The target is a heavy metal-associated domain protein from the Terrabacteria group.

Target sequence: MSKLILEIDGMSCSNCVRHVEAALLDVDGVDVLEVEVGRAVVDTEVDEDTLRDALEEVGYELVSIED

Starting antibody Fv, numbered sequentially along each chain: VH: EVQLVESGGGLVQPGGSLRLSCAASGFTSPLYTMNWVRQAPGKGLEWVGEIQKGINEETTHYAESVKGRFTISRDDSKNSLYLQMNSLKTEDTAVYYCARFLIVFLKRRSPEEYADPWGQGTTVTVSS VL: DIVMTQTPLSLSVTPGQPASISCKSSQSLQLPLGRNFLNWVLQKPGQSPQRLIYEVSNRDSGVPDRFSGSGSGTDFTLKISRVEAEDVGVYYCMQVFDLYTFGQGTKLEIK

Modelled complex:
Amino acid sequence: MSKLILEIDGMSCSNCVRHVEAALLDVDGVDVLEVEVGRAVVDTEVDEDTLRDALEEVGYELVSIED
Amino acid sequence: EVQLVESGGGLVQPGGSLRLSCAASGFTSPLYTMNWVRQAPGKGLEWVGEIQKGINEETTHYAESVKGRFTISRDDSKNSLYLQMNSLKTEDTAVYYCARFLIVFLKRRSPEEYADPWGQGTTVTVSS
Amino acid sequence: DIVMTQTPLSLSVTPGQPASISCKSSQSLQLPLGRNFLNWVLQKPGQSPQRLIYEVSNRDSGVPDRFSGSGSGTDFTLKISRVEAEDVGVYYCMQVFDLYTFGQGTKLEIK
């Protein structure tokens, strides 16, 4: 298991945080540790494309991932 | 099926306090916010405030018209949502609804999980 | 604070005729990838409100296809292609982009 820091574009308000939180919580195999404006911290082994697809579903862009 | 039932409405004098309750089954998911919405006699709907339990913390937000006077809380062991109303004014007279709002539509969710159920409302009258 | 403005505030419609309700927001409700966070809510006489349409154009379960929503950004429209007696009530647009705000409501009556 590894912690990943997701940089997310398009987040500008409190509802944006909860949109991202909901999207990531809906992905099997992702433990969501923190979500704030512009970034999220997750503990997962799912691939980048799965994370990107989840965020794009709710209208946000995954810019980068750091471990 | 999620059902919401409000109670606690009544007649109260200006400056008084009243506590409303909402019994709700199945509202503990972080995918929803729990809300109070009010409707003054002959008027439109006005959002009052919300409570949301995220992954780590519970947050509340309020309309400017009630900020500092109203407090929303929840007790998960009793499946209950509360609205504590202090320093009541005549303009707070309304039917008060509790409602569950889905934060965002997600394709994998069932139709039941899409629903935004509302209670039947409880009447608060602030009058001398 | 996002202000929602509906026009008209009242409609009187002959059964079988169309109705159209406009809703304008003081700020864009659109996310960068194109989703718009605008719902429509109906309150029938003597009833609690109920959501009709979520995210501009998606009808809730059980909502007839004579109801349609459109728009983006700051300008949104609800249309009823052929009004029926059961459609009477007050229609609210509701922004769900930044907390929640309702429009003033549009009362639909049959004449």

Nothing here is measured: the structures and the effects on binding are all computed predictions.

Imagine a mutant that differs from the starting design only by heavy Gln52 to Tyr. How does its affinity compare?

Result: Higher predicted affinity. In CDR-H2, the glutamine only grazes target Glu21, whereas tyrosine hydrogen bonds to it and lies against target Arg18. Heavy His61 also gains a hydrogen bond to that arginine. The ring probably gives the long arginine side chain a broad surface to rest on. This mutant becomes the parent, the design on which further changes are made.

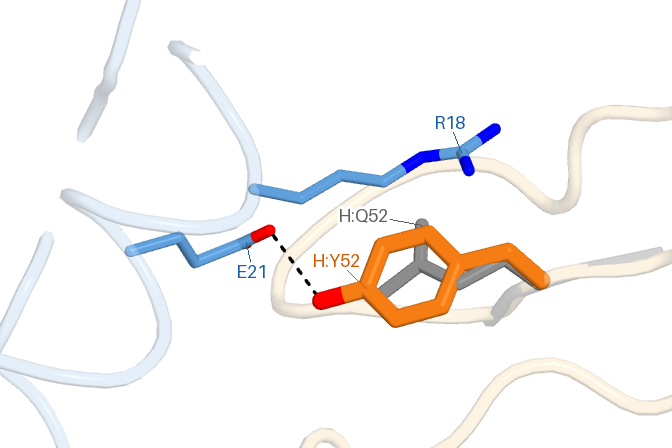
Heavy Gln52 to Tyr, with the old side chain gray, the new one orange, and target Arg18 and Glu21 blue. The close-ups each come from a single predicted structure, whose polar contacts are dashed; the text goes by what most predictions agree on, which may be fewer bonds.

Does heavy Arg108 to Trp let the binder engage the target more strongly?

Result: No, binding is predicted to weaken, so the parent stays. This CDR-H3 arginine forms a salt bridge with target Asp28 and a hydrogen bond to the backbone of target Asp26. Tryptophan finds no lasting contact, suggesting that this acidic patch suits a flexible, positive side chain better.

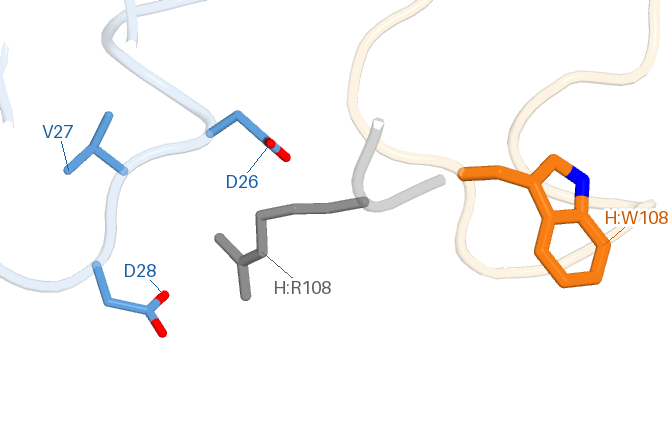
Heavy Arg108 to Trp, beside target Asp26, Val27 and Asp28.

Is light Leu99 to Asn a gain, a loss or neutral for binding?

Result: Neutral in the prediction, and not kept. This CDR-L3 position loses its backbone hydrogen bond to target Asn15 and only brushes the surface, while heavy Thr59 replaces heavy His61 as a partner of target Arg18. The lost bond appears dispensable.

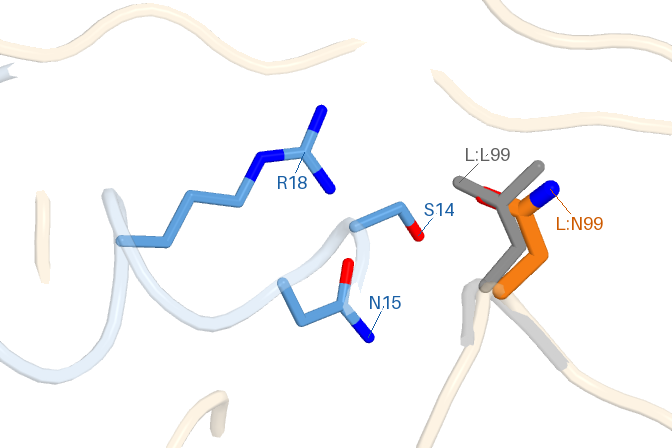
Light Leu99 to Asn, with target Ser14, Asn15 and Arg18.

Suppose the only change is heavy Thr59 to Ser. How does affinity compare with the parent's?

Result: Comparable predicted affinity, so the parent stands. Both small hydroxyl side chains sit in CDR-H2 at the fringe of target Arg18, where removing a methyl group probably costs little.

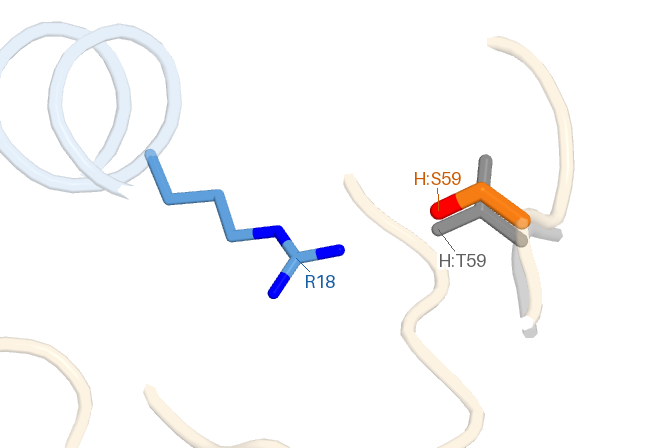
Heavy Thr59 to Ser, near target Arg18.

Do heavy Tyr52 to Asp and heavy Val104 to Tyr together strengthen binding?

Result: No, predicted binding is far weaker, and both are dropped. Aspartate makes a salt bridge with target Arg18 but gives up the ring and the bond to target Glu21. In CDR-H3, tyrosine keeps valine's contacts with target His19 and Val58, reaches Ala22 and hydrogen bonds to the helix backbone, while heavy Lys107 stops resting against target Glu57. Either the lost ring or crowding by the new one could be responsible.

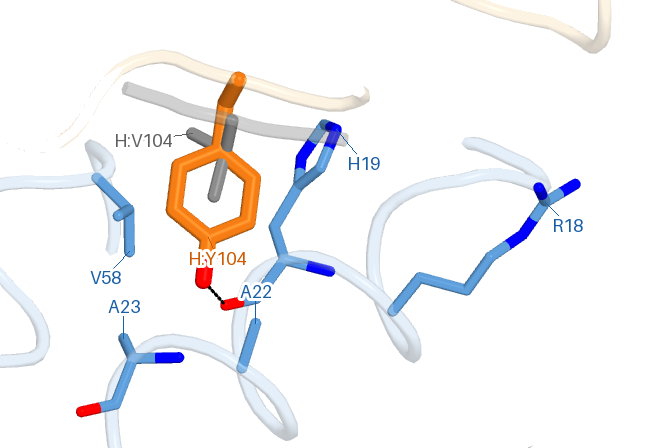
Heavy Val104 to Tyr, among target Arg18, His19, Ala22, Ala23 and Val58.

Gain, loss or neutral: which describes heavy Tyr52 to Phe?

Result: Neutral for computed binding, and tyrosine stays. Phenylalanine still lies against target Arg18 but cannot hydrogen bond to target Glu21. This suggests that the ring matters more than its hydroxyl.

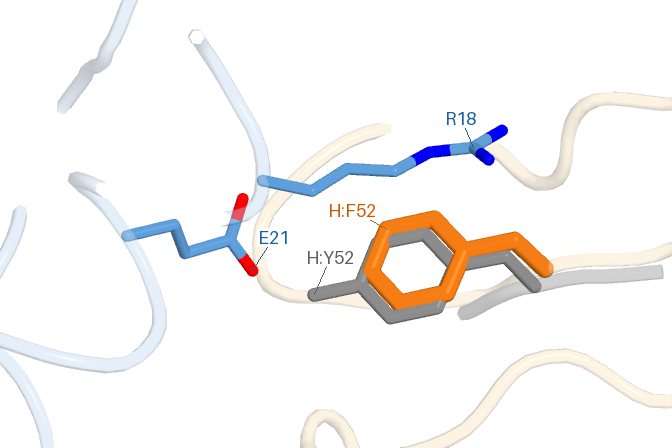
Heavy Tyr52 to Phe, beside target Arg18 and Glu21.

Picture the parent with heavy Glu50 to Tyr and heavy Leu106 to Trp. How does its affinity compare?

Result: Far lower predicted affinity, so neither is kept. In CDR-H2, tyrosine trades glutamate's salt bridge with target Arg18 for a hydrogen bond to target Asn15. In CDR-H3, tryptophan spreads beyond target Ala23 and Asp26 to Ala22, Glu57 and Val58, and heavy Lys107 loses its hold on that glutamate. The missing charge pair and the displaced lysine are both plausible causes.

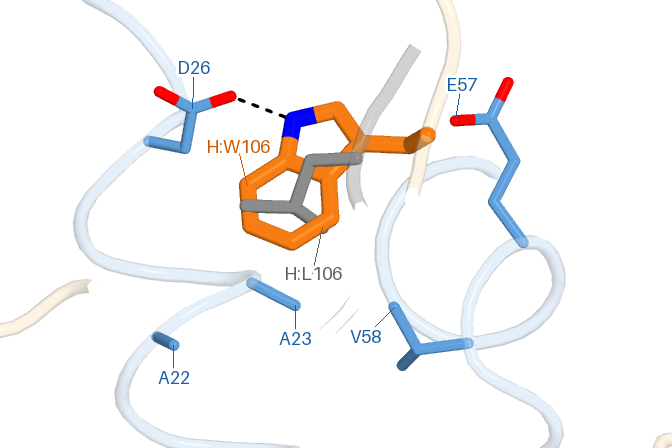
Heavy Leu106 to Trp, among target Ala22, Ala23, Asp26, Glu57 and Val58.

Does the binder hold more tightly with light Leu31 to Asp and light Leu33 to Tyr?

Result: No, less tightly in the model, and the parent remains. Both CDR-L1 leucines cover target Gly59 and Tyr60, and light Leu33 also meets target Glu56. Aspartate makes no stable contact, and tyrosine retains only the glycine. New polar contacts elsewhere, including a salt bridge from heavy Arg108 to target Glu57, apparently cannot replace the lost nonpolar fit.

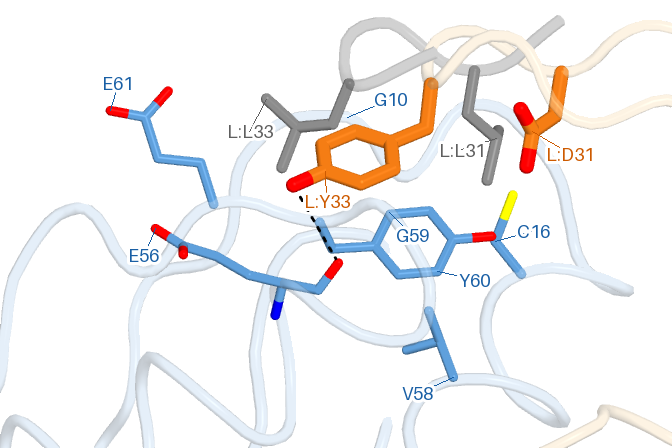
Light Leu31 to Asp and Leu33 to Tyr, with target residues including Glu56, Gly59 and Tyr60.

Is light Leu31 to Tyr combined with light Arg35 to Lys a gain, a loss or neutral?

Result: A predicted loss, and both are set aside. Tyrosine keeps target Tyr60 but exchanges Gly59 for Cys16. Lysine, also in CDR-L1, preserves arginine's contacts with target Val58 and the Glu57 backbone. Elsewhere, heavy Leu106 parts from target Ala23 and light Phe97 from target Cys13, hinting at a shifted fit that cannot be assigned to either change alone.

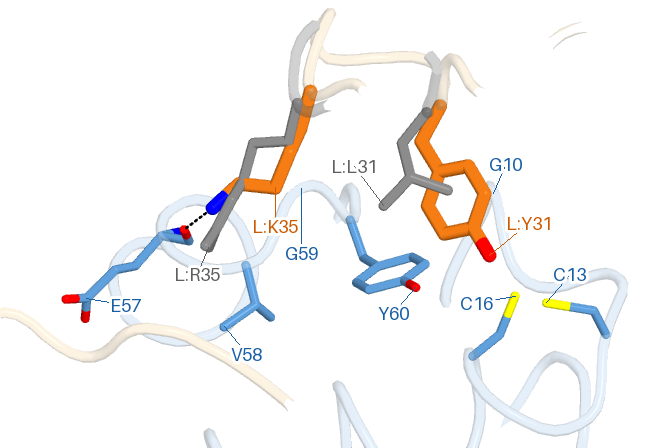
Light Leu31 to Tyr and Arg35 to Lys, with target residues including Cys16, Glu57, Val58 and Tyr60.

Imagine the parent altered only by heavy Pro30 to Trp. What happens to affinity?

Result: It is predicted to rise, and this mutant becomes the parent. Proline in CDR-H1 touches only target Leu25, while tryptophan spans target Ala22, Leu25 and Asp26. Heavy Leu106 also meets that alanine, although heavy His61 loses its bond to target Arg18. The broad indole probably helps by burying more of the helix's nonpolar surface.

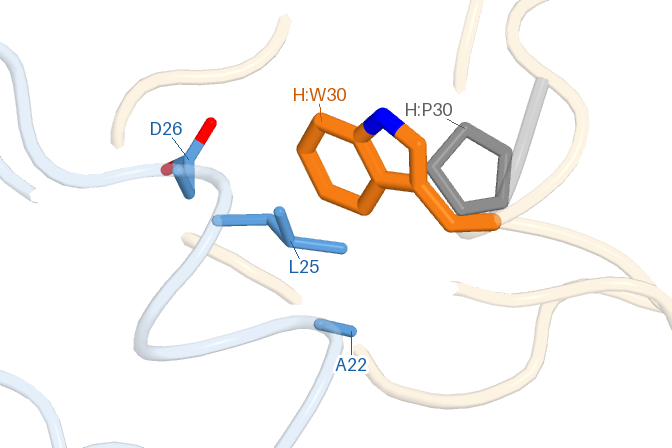
Heavy Pro30 to Trp, beside target Ala22, Leu25 and Asp26.

Does light Phe97 to Tyr let the binder engage more strongly?

Result: No, about as strongly in the prediction, so the parent is unchanged. Either CDR-L3 residue rests against target Cys13 and bonds through its backbone to target Asn15. The added hydroxyl hydrogen bonds to target Ser12, perhaps only repaying the cost of leaving water.

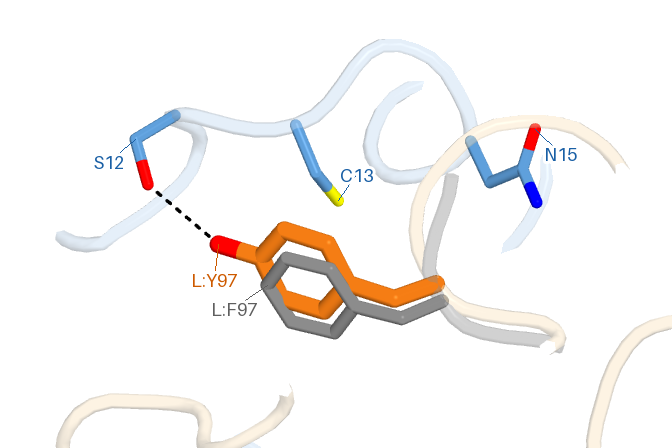
Light Phe97 to Tyr, with target Ser12, Cys13 and Asn15.

Which label fits light Phe37 to Pro: gain, loss or neutral?

Result: A loss of modelled binding, so phenylalanine stays. Its ring in CDR-L1 leans on target His19. Proline loses that contact, and light Leu33 slips off target Tyr60. Besides removing an aromatic surface, proline may distort the loop's backbone.

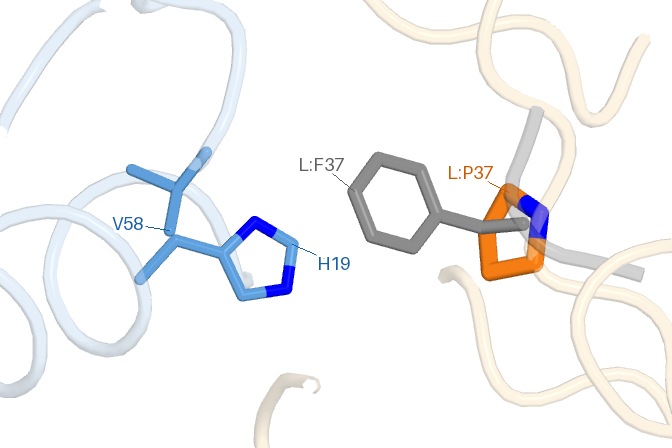
Light Phe37 to Pro, near target His19 and Val58.

Consider a mutant differing from the parent only by heavy Phe105 to Lys. How does its affinity compare?

Result: Lower predicted affinity, and the change is dropped. Both residues merely skim target Glu57 and Val58, so direct contacts do not explain the outcome. Light Arg35 stops lying against that glutamate, and the phenylalanine may help shape CDR-H3 and its surroundings.

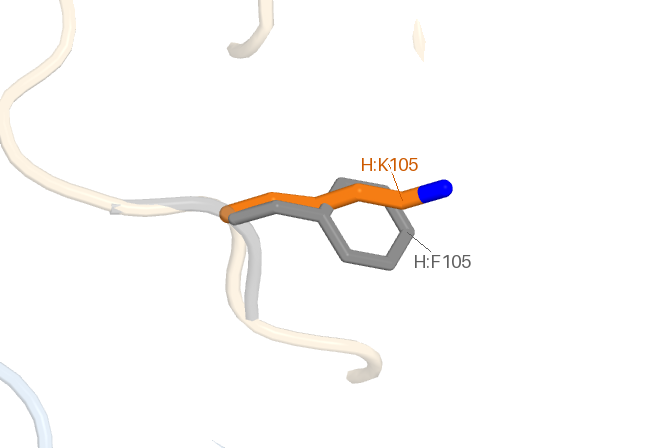
Heavy Phe105 to Lys, with no target residue close enough to draw.

Do heavy Thr59 to Ser and heavy Leu106 to Lys tighten binding?

Result: No, binding is expected to weaken, and the parent stands. Neither residue at heavy position 59 holds the target. Lysine gains a salt bridge with target Asp26 but leaves target Ala22 and Ala23 for Glu57 and Val58, while heavy Arg108 loses its bridge to target Asp28. Since the serine alone is neutral in an earlier parent, lysine is the likelier cause, perhaps by uncovering the alanines.

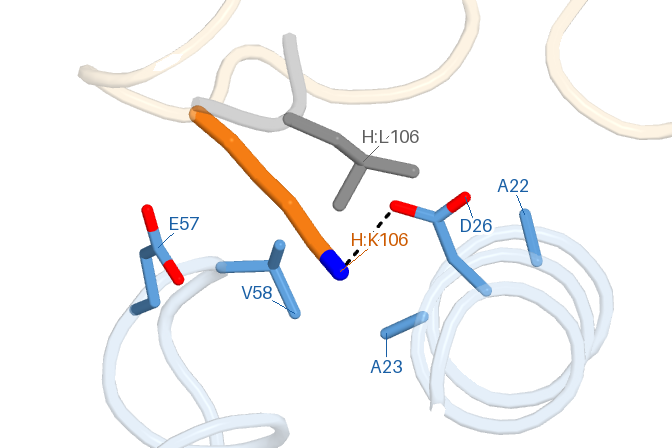
Heavy Leu106 to Lys, among target Ala22, Ala23, Asp26, Glu57 and Val58.

Is heavy Ile55 to Val a gain, a loss or neutral?

Result: Neutral as computed, so isoleucine stays. Both CDR-H2 residues nestle against target Glu21, Leu25 and Val32. Valine swaps target Glu34 for Leu33 and adds a backbone hydrogen bond to target Glu21, while heavy Asn56 bonds to the backbone of target Val35. Either branched, nonpolar side chain seems to fit.

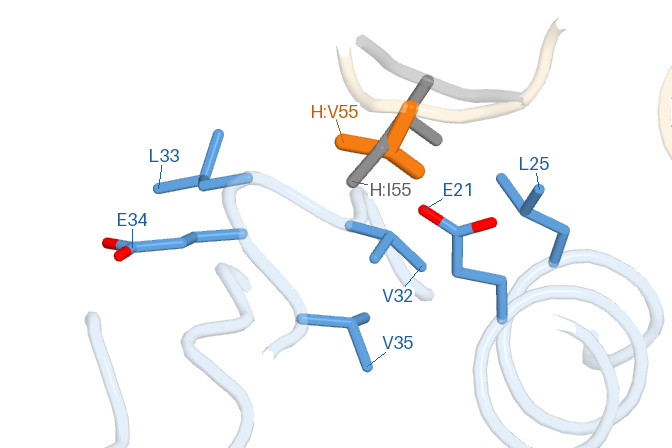
Heavy Ile55 to Val, with target Glu21, Leu25 and Val32 through Val35.

Imagine the parent with light Pro32 to Leu and light Phe97 to Tyr. How does its affinity compare?

Result: Higher predicted affinity, and both changes are kept. In CDR-L1, leucine retains proline's contact with target Gly10 and extends to Asp9. Tyrosine keeps target Cys13 and Asn15 and hydrogen bonds to the side chain and backbone of target Ser12, while light Asp98 engages target Ser14. Because the tyrosine alone is neutral, the gain seems to need the leucine, acting alone or with it.

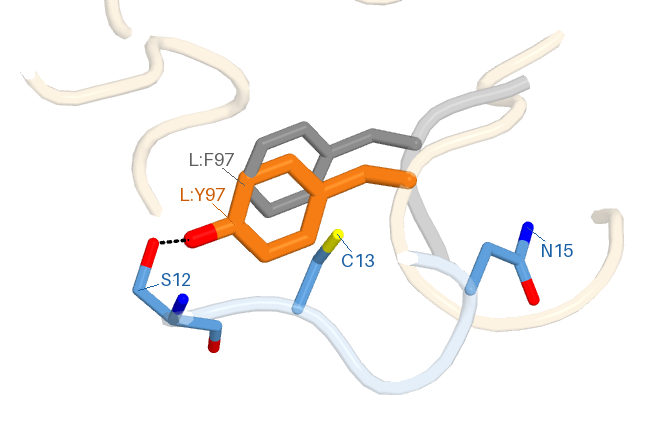
Light Phe97 to Tyr, beside target Ser12, Cys13 and Asn15.

This last mutant is the best overall and is predicted to bind far better than the starting design. It carries heavy Pro30 to Trp, heavy Gln52 to Tyr, light Pro32 to Leu and light Phe97 to Tyr.

Final sequence: VH: EVQLVESGGGLVQPGGSLRLSCAASGFTSWLYTMNWVRQAPGKGLEWVGEIYKGINEETTHYAESVKGRFTISRDDSKNSLYLQMNSLKTEDTAVYYCARFLIVFLKRRSPEEYADPWGQGTTVTVSS VL: DIVMTQTPLSLSVTPGQPASISCKSSQSLQLLLGRNFLNWVLQKPGQSPQRLIYEVSNRDSGVPDRFSGSGSGTDFTLKISRVEAEDVGVYYCMQVYDLYTFGQGTKLEIK

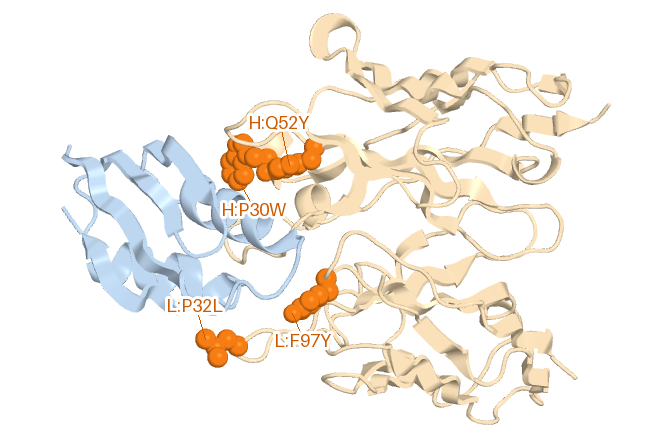
The final complex, with the target pale blue, the binder pale orange and the changed side chains as orange spheres.

Along the target helix bearing Arg18 and Ala22, the predictions favor aromatic rings at heavy 30, heavy 52 and light 37, with branched, nonpolar side chains at heavy 55 and probably heavy 104 and 106. They also favor keeping heavy Phe105, heavy Arg108 near the target's acidic patch and, on the evidence of a paired change, heavy Glu50 opposite target Arg18. On the target's loops, they favor leucines at light 31 and 33 over Gly59 and Tyr60, and light Leu32 together with light Tyr97 along target Asp9 to Asn15.

The predictions disfavor proline at light 37, tryptophan at heavy 108 and charged replacements for the nonpolar residues tested. Large rings at heavy 50, 104 and 106 or light 31 and 33 also look risky, though each appears only alongside another change. An extra hydrogen bond or salt bridge seems a poor trade when it costs an existing close fit.